Q: How does a binder hold a surface that mixes greasy helical side chains, charged residues and a strand offering backbone hydrogen bonds? That is the problem at this site on the (R)-specific enoyl-CoA hydratase from Alphaproteobacteria.

The target sequence is: MSLADVLTRNEFTWTPRQADFDAFARISGDDNPIHVDPAFSARTRFGRTVSHGMLLYARVFGHLEALYPGRKHDLQTLMFPNPSYADEELVLSFAESPDQPGRIMIEIRRSGDGAVTLSGTCDLGEMS

The starting minibinder, 74 residues long, is: MSEDEAEITIEIDKKTGIATVTLRSSDKFLKVMRALAKALGFPYDEELVPGVPPYEELKEALKPYSKLFKFWPQ

Predicted complex (target, then binder):
């Protein structure tokens, strides 16, 4: 990985754990068994618990705040094409759009197979 | 409404089951998300981790945005 790649994209790794899903369920009130009940999830096509989409967004949010402190988040579009599993490493990527000033392009993918679990953008506004 | 309220749209593609979220943030929403990120221990200023609200208070603050937290993969 070249230095130029680092300068055009900020990448981070994160390995979510079942405890993260459980904490998010308690805080958000979304305790759908697909996220917190391994026995239930074993019977689904996923075979195990999957992350809430908004847990992934909460992680993205933290990175955006650290990368762009004080900037207002304006319009955001997020897609959740594939599931994220506990104990499987994710790579989070943030890149400034070359064509639209202030737009951050966001991607989360699984390290193991490259599948995208979150894709989207965030338009940064003025200092809040 | 001209107030500082978040605007949230969730669409699920009937063919793929993929959810798309469109969100226009507000100052109130951003404050709640900061508290949530801190409560989960996510990368944020470590100085902000101490004093994180109890889960019950944060859960109450999240209720206006509940539809963001109630979708899951089909």
């Amino acid at each position: 990985m070249s230095l130029a790649d680092v300068l055009t994209r900020n990448e981070f790794t994160w390995t979510p754990r079942q405890a993260d899903f459980d904490a998010f369920a308690r805080i958000s009130g979304d305790d759908n068994p697909i996220h917190v009940d391994p026995a239930f999830s074993a019977r689904t096509r996923f075979g195990r618990t999957v992350s809430h989409g908004m847990l992934l967004y909460a992680r993205v949010f933290g990175h955006l705040e650290a990368l762009y402190p004080g900037r207002k988040h304006d319009l955001q579009t997020l897609m959740f094409p594939n599931p994220s599993y506990a104990d499987e490493e994710l790579v989070l990527s943030f890149a400034e759009s070359p064509d639209q000033p202030g737009r951050i392009m966001i991607e989360i993918r699984r390290s193991g197979d490259g599948a995208v679990t979150l894709s989207g953008t965030c338009d940064l506004g003025e200092m809040s | 409404m001209s107030e500082d309220e978040a605007e949230i749209t969730i669409e699920i593609d009937k063919k793929t089951g993929i959810a798309t979220v469109t969100l226009r943030s507000s100052d109130k929403f951003l404050k709640v998300m900061r508290a949530l990120a801190k409560a989960l221990g996510f990368p944020y200023d470590e100085e902000l981790v101490p004093g994180v609200p109890p889960y019950e208070e944060l859960k109450e603050a999240l209720k206006p945005y509940s539809k963001l937290f109630k979708f899951w993969p089909q």

A: It has to cover nonpolar surface without leaving polar groups buried and unpaired. All structures and binding effects here are computed by a model, not measured. Each candidate is made from the best design so far and compared with it.

Q: What comes of changing the binder's D to E at position 27, R to V at position 34 and L to H at position 40?

A: D27 grazes target K72, R34 lies against target F61 and forms a salt bridge with E65, and L40 rests on target F24. Computed binding goes down sharply. E27 has no steady partner, V34 keeps only target F61, and H40 shifts to target A23. Losing the salt bridge and putting a polar ring by a greasy patch may both contribute.

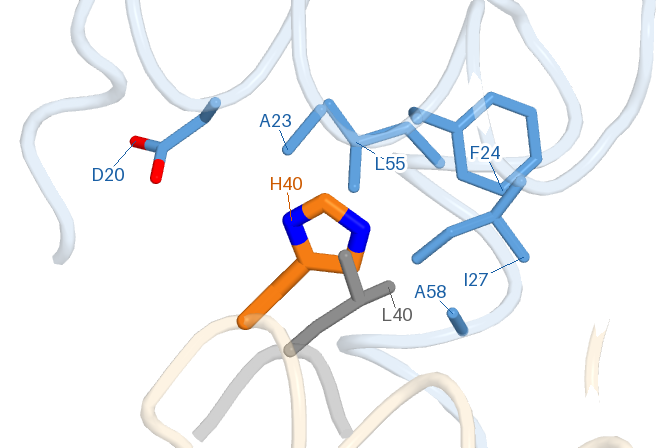
L to H at position 40, with the old side chain gray, the new one orange, and target residues including A23 and F24 blue. The close-ups each come from a single predicted structure, whose polar contacts are dashed; a bond that most other predictions lack is treated as absent in the text.

Q: What about L to Q at position 23, F to W at position 42 and F to L at position 69?

A: L23 touches target Y57 and Q76, F42 sits among target W14, L55, A58 and R59, and F69 covers target F24, S28 and M54. The modelled interface deteriorates. Q23 still bonds to the strand but leaves target Y57, W42 loses target A58, and L69 reaches only target M54. Thinner nonpolar packing at any of these sites could be responsible.

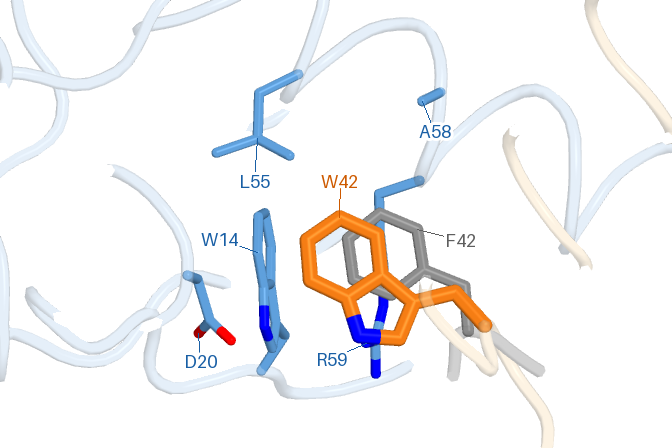
F to W at position 42, among target W14, L55, A58 and R59.

Q: And L to V at position 23 with F to M at position 69?

A: L23 again starts on target Y57 and Q76, and F69 on target F24, S28 and M54. Predicted binding is about the same, so the starting design stays. V23 keeps target Y57, while M69 retains the ring's partners and adds target D30. Both positions seem to accept other nonpolar residues that preserve this packing.

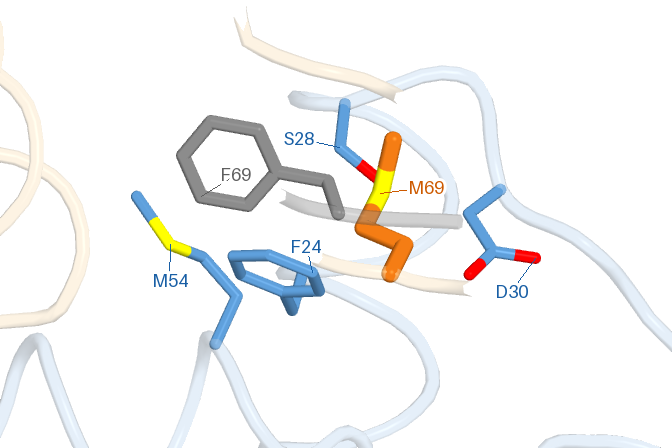
F to M at position 69, beside target F24, S28, D30 and M54.

Q: What does I to K at position 18 do?

A: I18 lies on target M79 and P81. Computed binding hardly moves, and the mutation is not kept. K18 exchanges that packing for a hydrogen bond to the backbone of target P81, apparently an even trade.

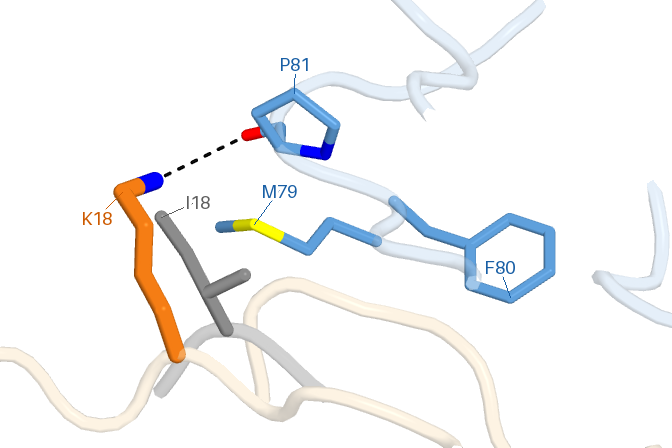
I to K at position 18, near target M79, F80 and P81.

Q: How about L to I at position 68 with W to N at position 72?

A: L68 contacts target M54, while W72 only brushes target I34 and H35. The pair is predicted to strengthen binding, and both mutations carry forward. I68 stays on target M54, and N72 skims target N32, I34 and H35. Nearby, binder K70 gains target G29 and binder P73 gains target F80. Removing a bulky, little-used ring may let this segment settle, though this candidate cannot separate the mutations.

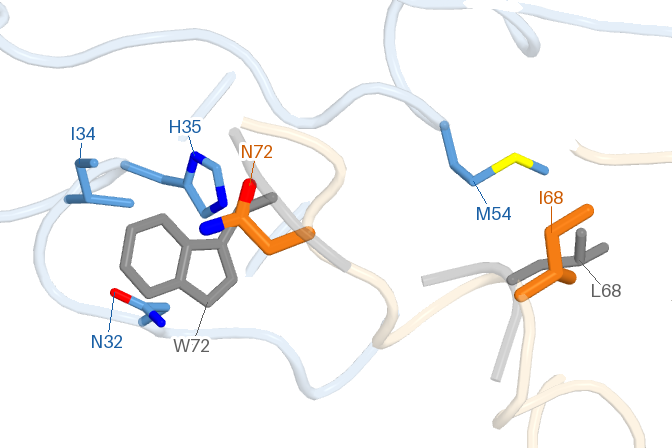
W to N at position 72 and L to I at position 68, with target N32, I34, H35 and M54.

Q: What follows from L to V at position 36 and P to V at position 73?

A: L36 now touches target I27, and P73 meets target G53 and F80. Computed binding goes down. V36 keeps its partner, but V73 has no lasting contact. Proline may hold the binder's tail against the target, although the shorter residue at 36 could also matter.

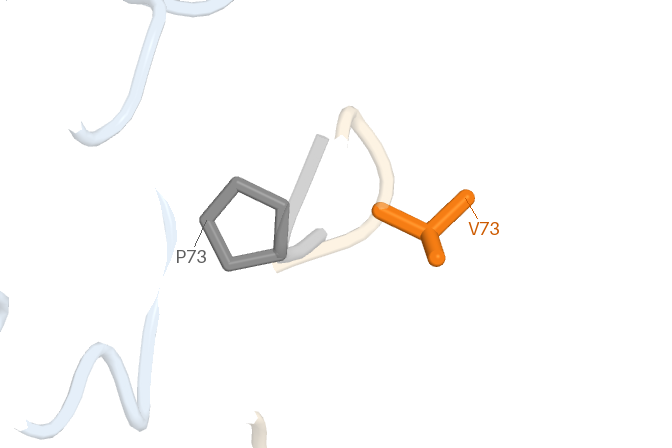
P to V at position 73, with the old binder laid onto the new pose and no target residue near enough to draw.

Q: And Y to V at position 44, on its own?

A: In the best design so far, Y44 only grazes target G62 and E65. The modelled interface improves, and valine is kept. V44 grazes the same residues, while binder S25 trades packing on target H73 for a hydrogen bond to its backbone. The contacts do not clearly explain the gain.

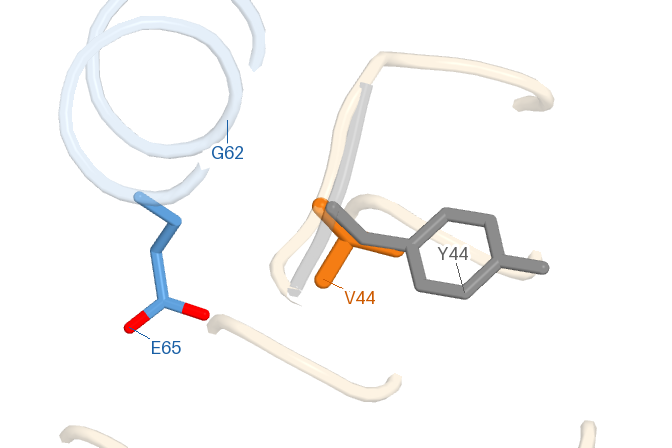
Y to V at position 44, near target G62 and E65.

Q: What about V to A at position 21, F to Y at position 42 and K to E at position 70?

A: V21 pairs its backbone with target L78, F42 occupies the pocket of target W14, L55, A58 and R59, and K70 touches target G29. This candidate is predicted to weaken binding. A21 keeps the pairing, Y42 hydrogen-bonds to target D20 but loses W14, and E70 sits near target D30. Repulsion between those last two acids and altered pocket packing are plausible costs.

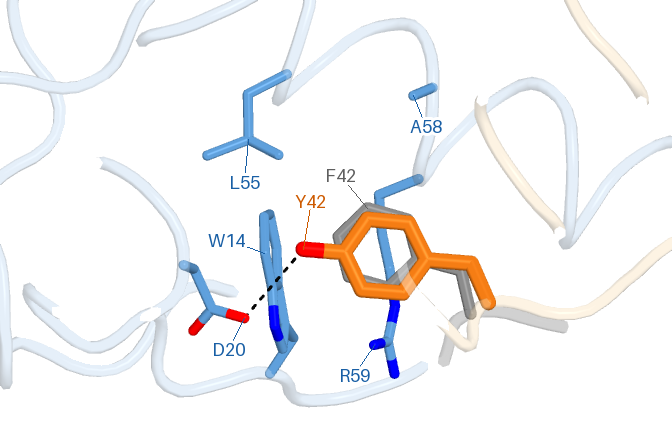
F to Y at position 42, with target W14, D20, L55, A58 and R59.

Q: How do I to S at position 18 and D to P at position 45 fare?

A: I18 rests on target M79. D45 touches target E65 and P69, and its backbone hydrogen-bonds to E65 despite their like charges. The modelled interface deteriorates. S18 makes no stable contact, and P45 meets target E65 and A66 without the hydrogen bond. Proline's lack of a backbone NH may matter, as may the lost packing at 18.

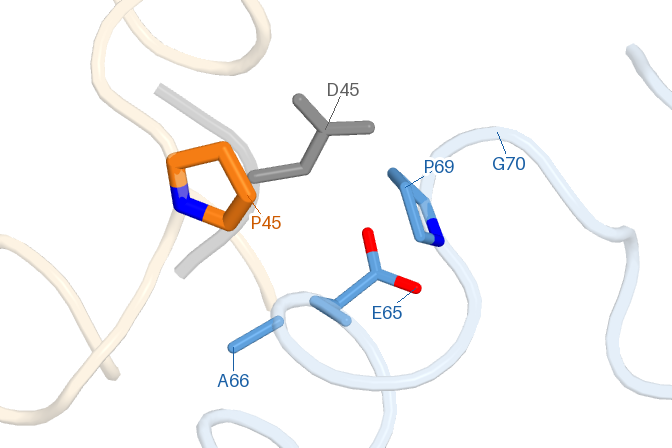
D to P at position 45, beside target E65, A66, P69 and G70.

Q: Suppose the mutations are R to N at position 34, V to K at position 44 and Q to K at position 74?

A: R34 has target F61 and the salt bridge to E65, and V44 skims target G62 and E65. Q74 touches target F46 and P83 and hydrogen-bonds with target R45 and F80. Computed binding goes down steeply. N34 keeps only target F61, while K44 and K74 merely brush target R59 and R45, respectively. Lost polar bonds and lysines placed near arginines are likely contributors.

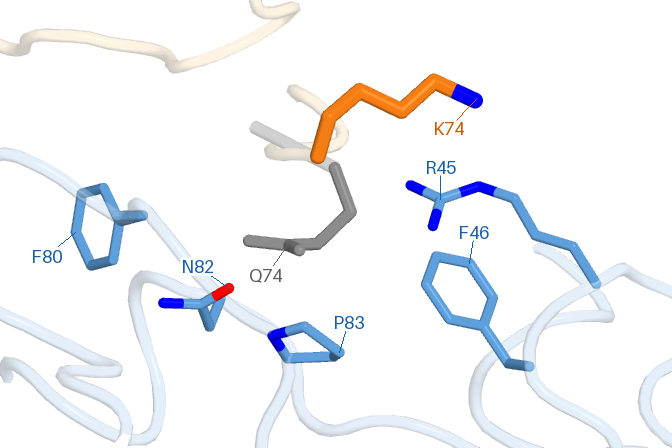
Q to K at position 74, with target R45, F46, F80 and P83.

Q: What if I to L at position 68 restores the original residue?

A: I68 lies against target M54. Predicted binding is essentially unchanged, so isoleucine stays. Leucine makes the same contact, which suggests that the earlier paired gain comes mainly from W to N at position 72.

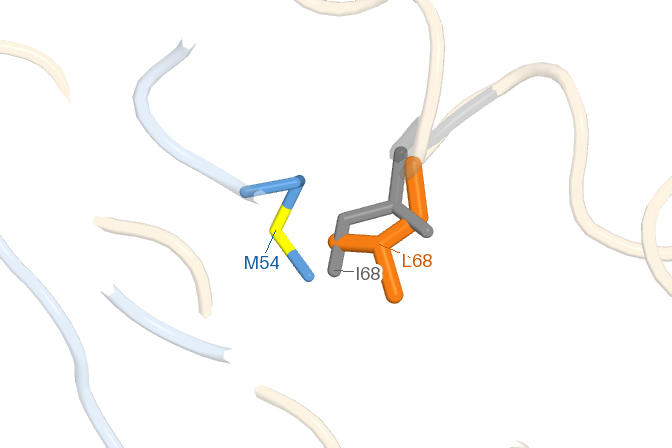
I to L at position 68, beside target M54.

Q: And A to G at position 19 with F to R at position 42?

A: A19 lightly touches target L78, M79 and F80, and F42 fills its pocket by target W14. The modelled interface deteriorates greatly. G19 gains a backbone hydrogen bond with target F80, but R42 finds no steady partner. A positive charge probably suits a greasy pocket bordered by target R59 poorly, and glycine may also loosen the binder's strand.

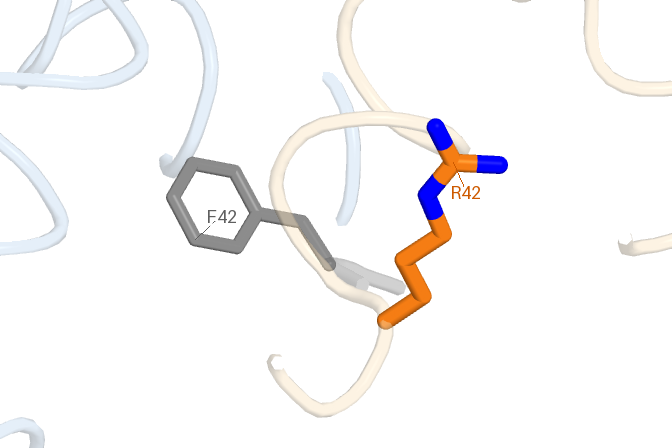
F to R at position 42, with the old binder laid onto the new pose and no target residue within drawing range.

Q: What about L to I at position 23, Y to L at position 55 and I to L at position 68?

A: L23 contacts target Y57 and Q76, Y55 target I27, and I68 target M54. Computed binding goes up, and all three carry forward. I23 keeps target Y57 and adds a hydrogen bond from its backbone to target Q76. Binder L55 and L68 inherit the old partners, and binder L36 gains target A58. Since the mutation at 68 is neutral alone, the benefit probably lies at 23 or 55, perhaps in isoleucine's preference for strands.

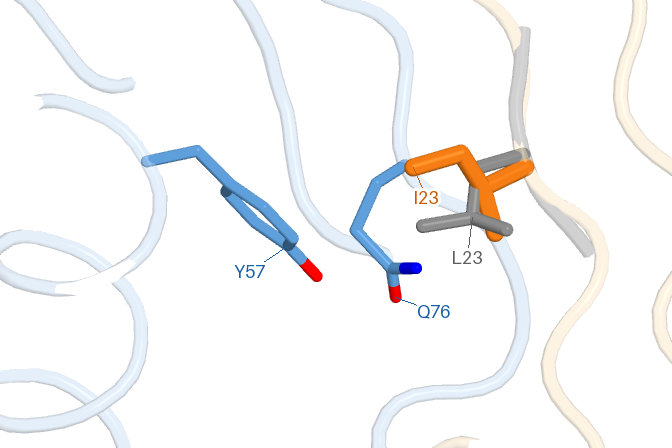
L to I at position 23, with target Y57 and Q76.

Q: What happens with L to Y at position 40, F to L at position 42 and Q to M at position 74?

A: L40 covers target A23 and F24, F42 sits in its pocket, and Q74 touches target P83 and bonds to the backbone of target F80. The set is predicted to weaken binding severely. Y40 reaches target D20, F24 and L55, but L42 touches only target R59 and G62. M74 lies on target F46, N82 and P83 without the hydrogen bond. The new contacts apparently cannot offset the lost ring packing and polar bond.

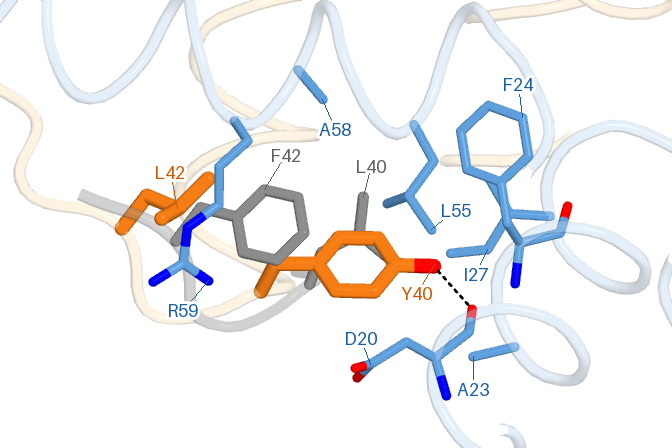
L to Y at position 40 and F to L at position 42, with target D20, F24, L55 and R59.

Q: And I to Y at position 18 with L to F at position 68?

A: I18 touches target M79, and L68 target M54. Computed binding goes down. Y18 adds target P81 and F68 adds target Y57, but binder I23 loses its extra bond to target Q76 and binder L36 leaves target A58. The larger rings may disturb the fit elsewhere.

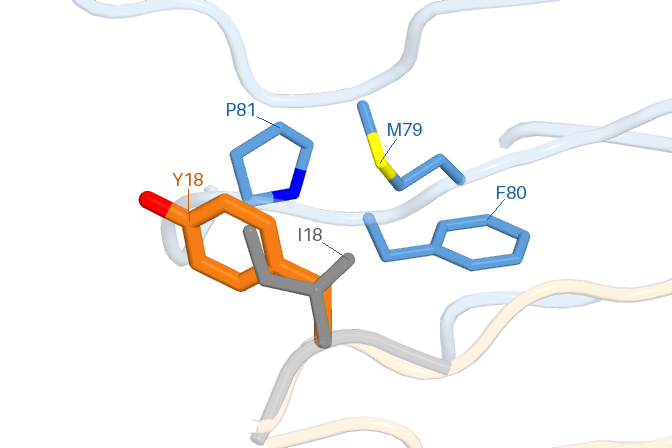
I to Y at position 18, near target M79, F80 and P81.

Q: How about I to F at position 18, D to W at position 45 and K to N at position 70?

A: I18 sits on target M79, D45 touches target P69 and hydrogen-bonds to target E65 and G70, and K70 lies along target G29 and D30. The modelled interface deteriorates. F18 adds target P81, W45 only leans on target E65, and N70 scarcely reaches the target. Losing the bonds at 45 and the contact at 70 may outweigh the added packing.

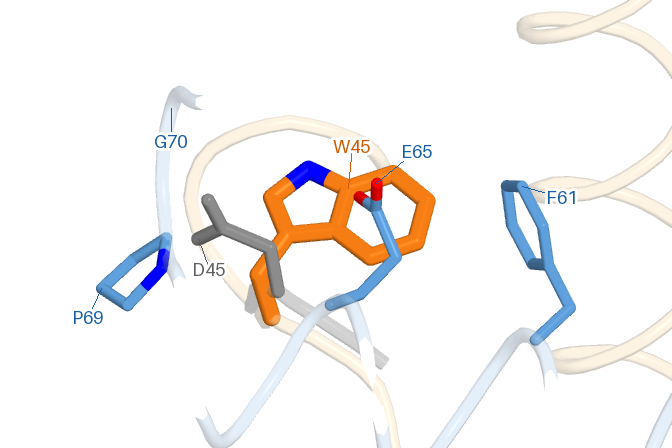
D to W at position 45, with target F61, E65, P69 and G70.

Q: What do T to I at position 20 and F to D at position 42 give?

A: T20 contacts target M79, and F42 target W14, L55, A58 and R59. Together they are predicted to weaken binding. I20 keeps its partner, while D42 forms a salt bridge and a hydrogen bond with target R59 but abandons the rest of the pocket. Charge pairing seems an inadequate substitute for the ring.

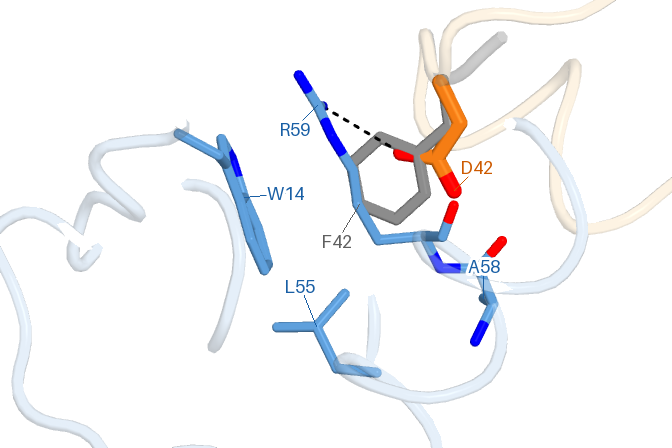
F to D at position 42, with target W14, L55, A58 and R59.

Q: And E to K at position 7, G to E at position 51 and L to E at position 55?

A: E7 and G51 have no steady target contact, and binder L55 touches target I27. Computed binding holds about level, and none is kept. K7 and E51 remain unengaged, while E55 keeps target I27 and forms a salt bridge with target R26. The cost of taking water from those charges may cancel their attraction.

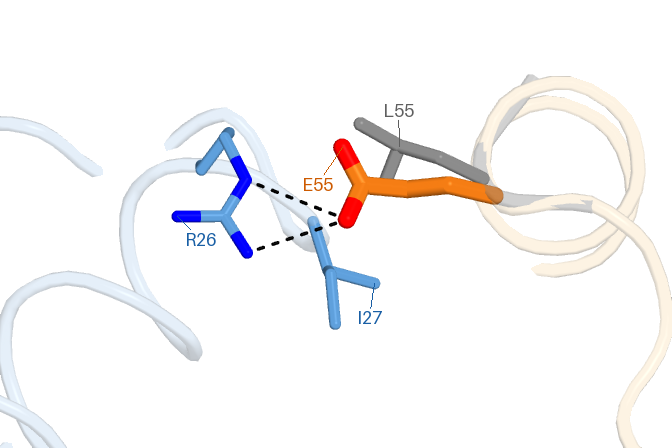
L to E at position 55, beside target R26 and I27.

Q: What does R to N at position 24 do?

A: R24 only brushes target D74 and L75. The modelled interface is much the same, so arginine stays. N24 brushes the same residues, suggesting that this side chain contributes little.

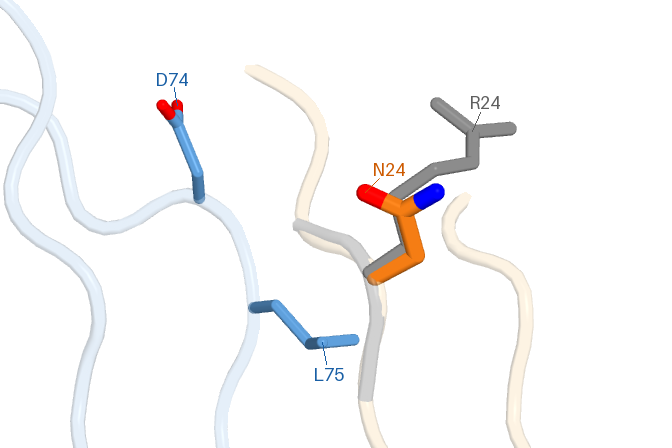
R to N at position 24, near target D74 and L75.

Q: Which design ranks highest overall?

A: It carries L to I at position 23, Y to V at position 44, Y to L at position 55 and W to N at position 72, with leucine restored at 68. Its computed binding is far better than the starting design's, and its interface is predicted with confidence.

Its sequence is: MSEDEAEITIEIDKKTGIATVTIRSSDKFLKVMRALAKALGFPVDEELVPGVPPLEELKEALKPYSKLFKFNPQ

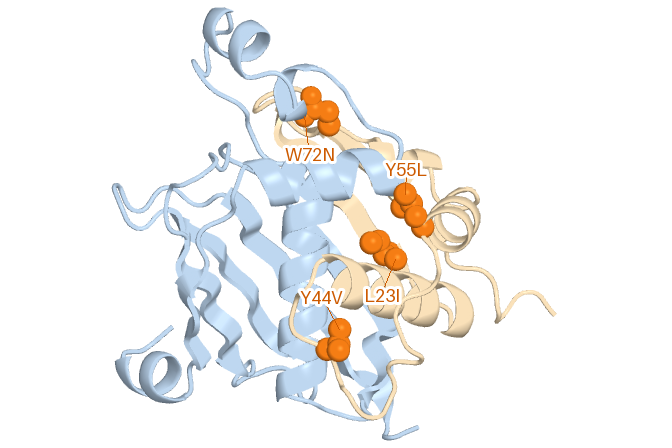
The final complex, with the target pale blue, the binder pale orange and side chains that differ from the start as orange spheres.

Q: So what does this target want from a binder?

A: The predictions favor backbone pairing beside a broad nonpolar face. Binder V21, I23 and S25 pair with target L78, Q76 and D74, with an aliphatic side chain at 23 reaching target Y57. Binder F29, M33, L36 and L40 cover the target's helices, binder L55, L58 and L62 gather around target I27, and binder L68 and F69 cover target M54. Phenylalanine looks best at binder position 42: every candidate replacing it ranks lower, though each also carries other mutations.

Around that face, the predictions favor keeping binder R34 for its salt bridge with target E65, binder D45 and Q74 for their hydrogen bonds, and binder P73 against target F80. Valine is preferred to tyrosine at 44, and probably asparagine to tryptophan at 72, where the rings make little contact. On the evidence of combined mutations, they argue against charge at 42, an acid near target D30, lysines near the target's arginines, and extra bulk that gains contacts while costing hydrogen bonds.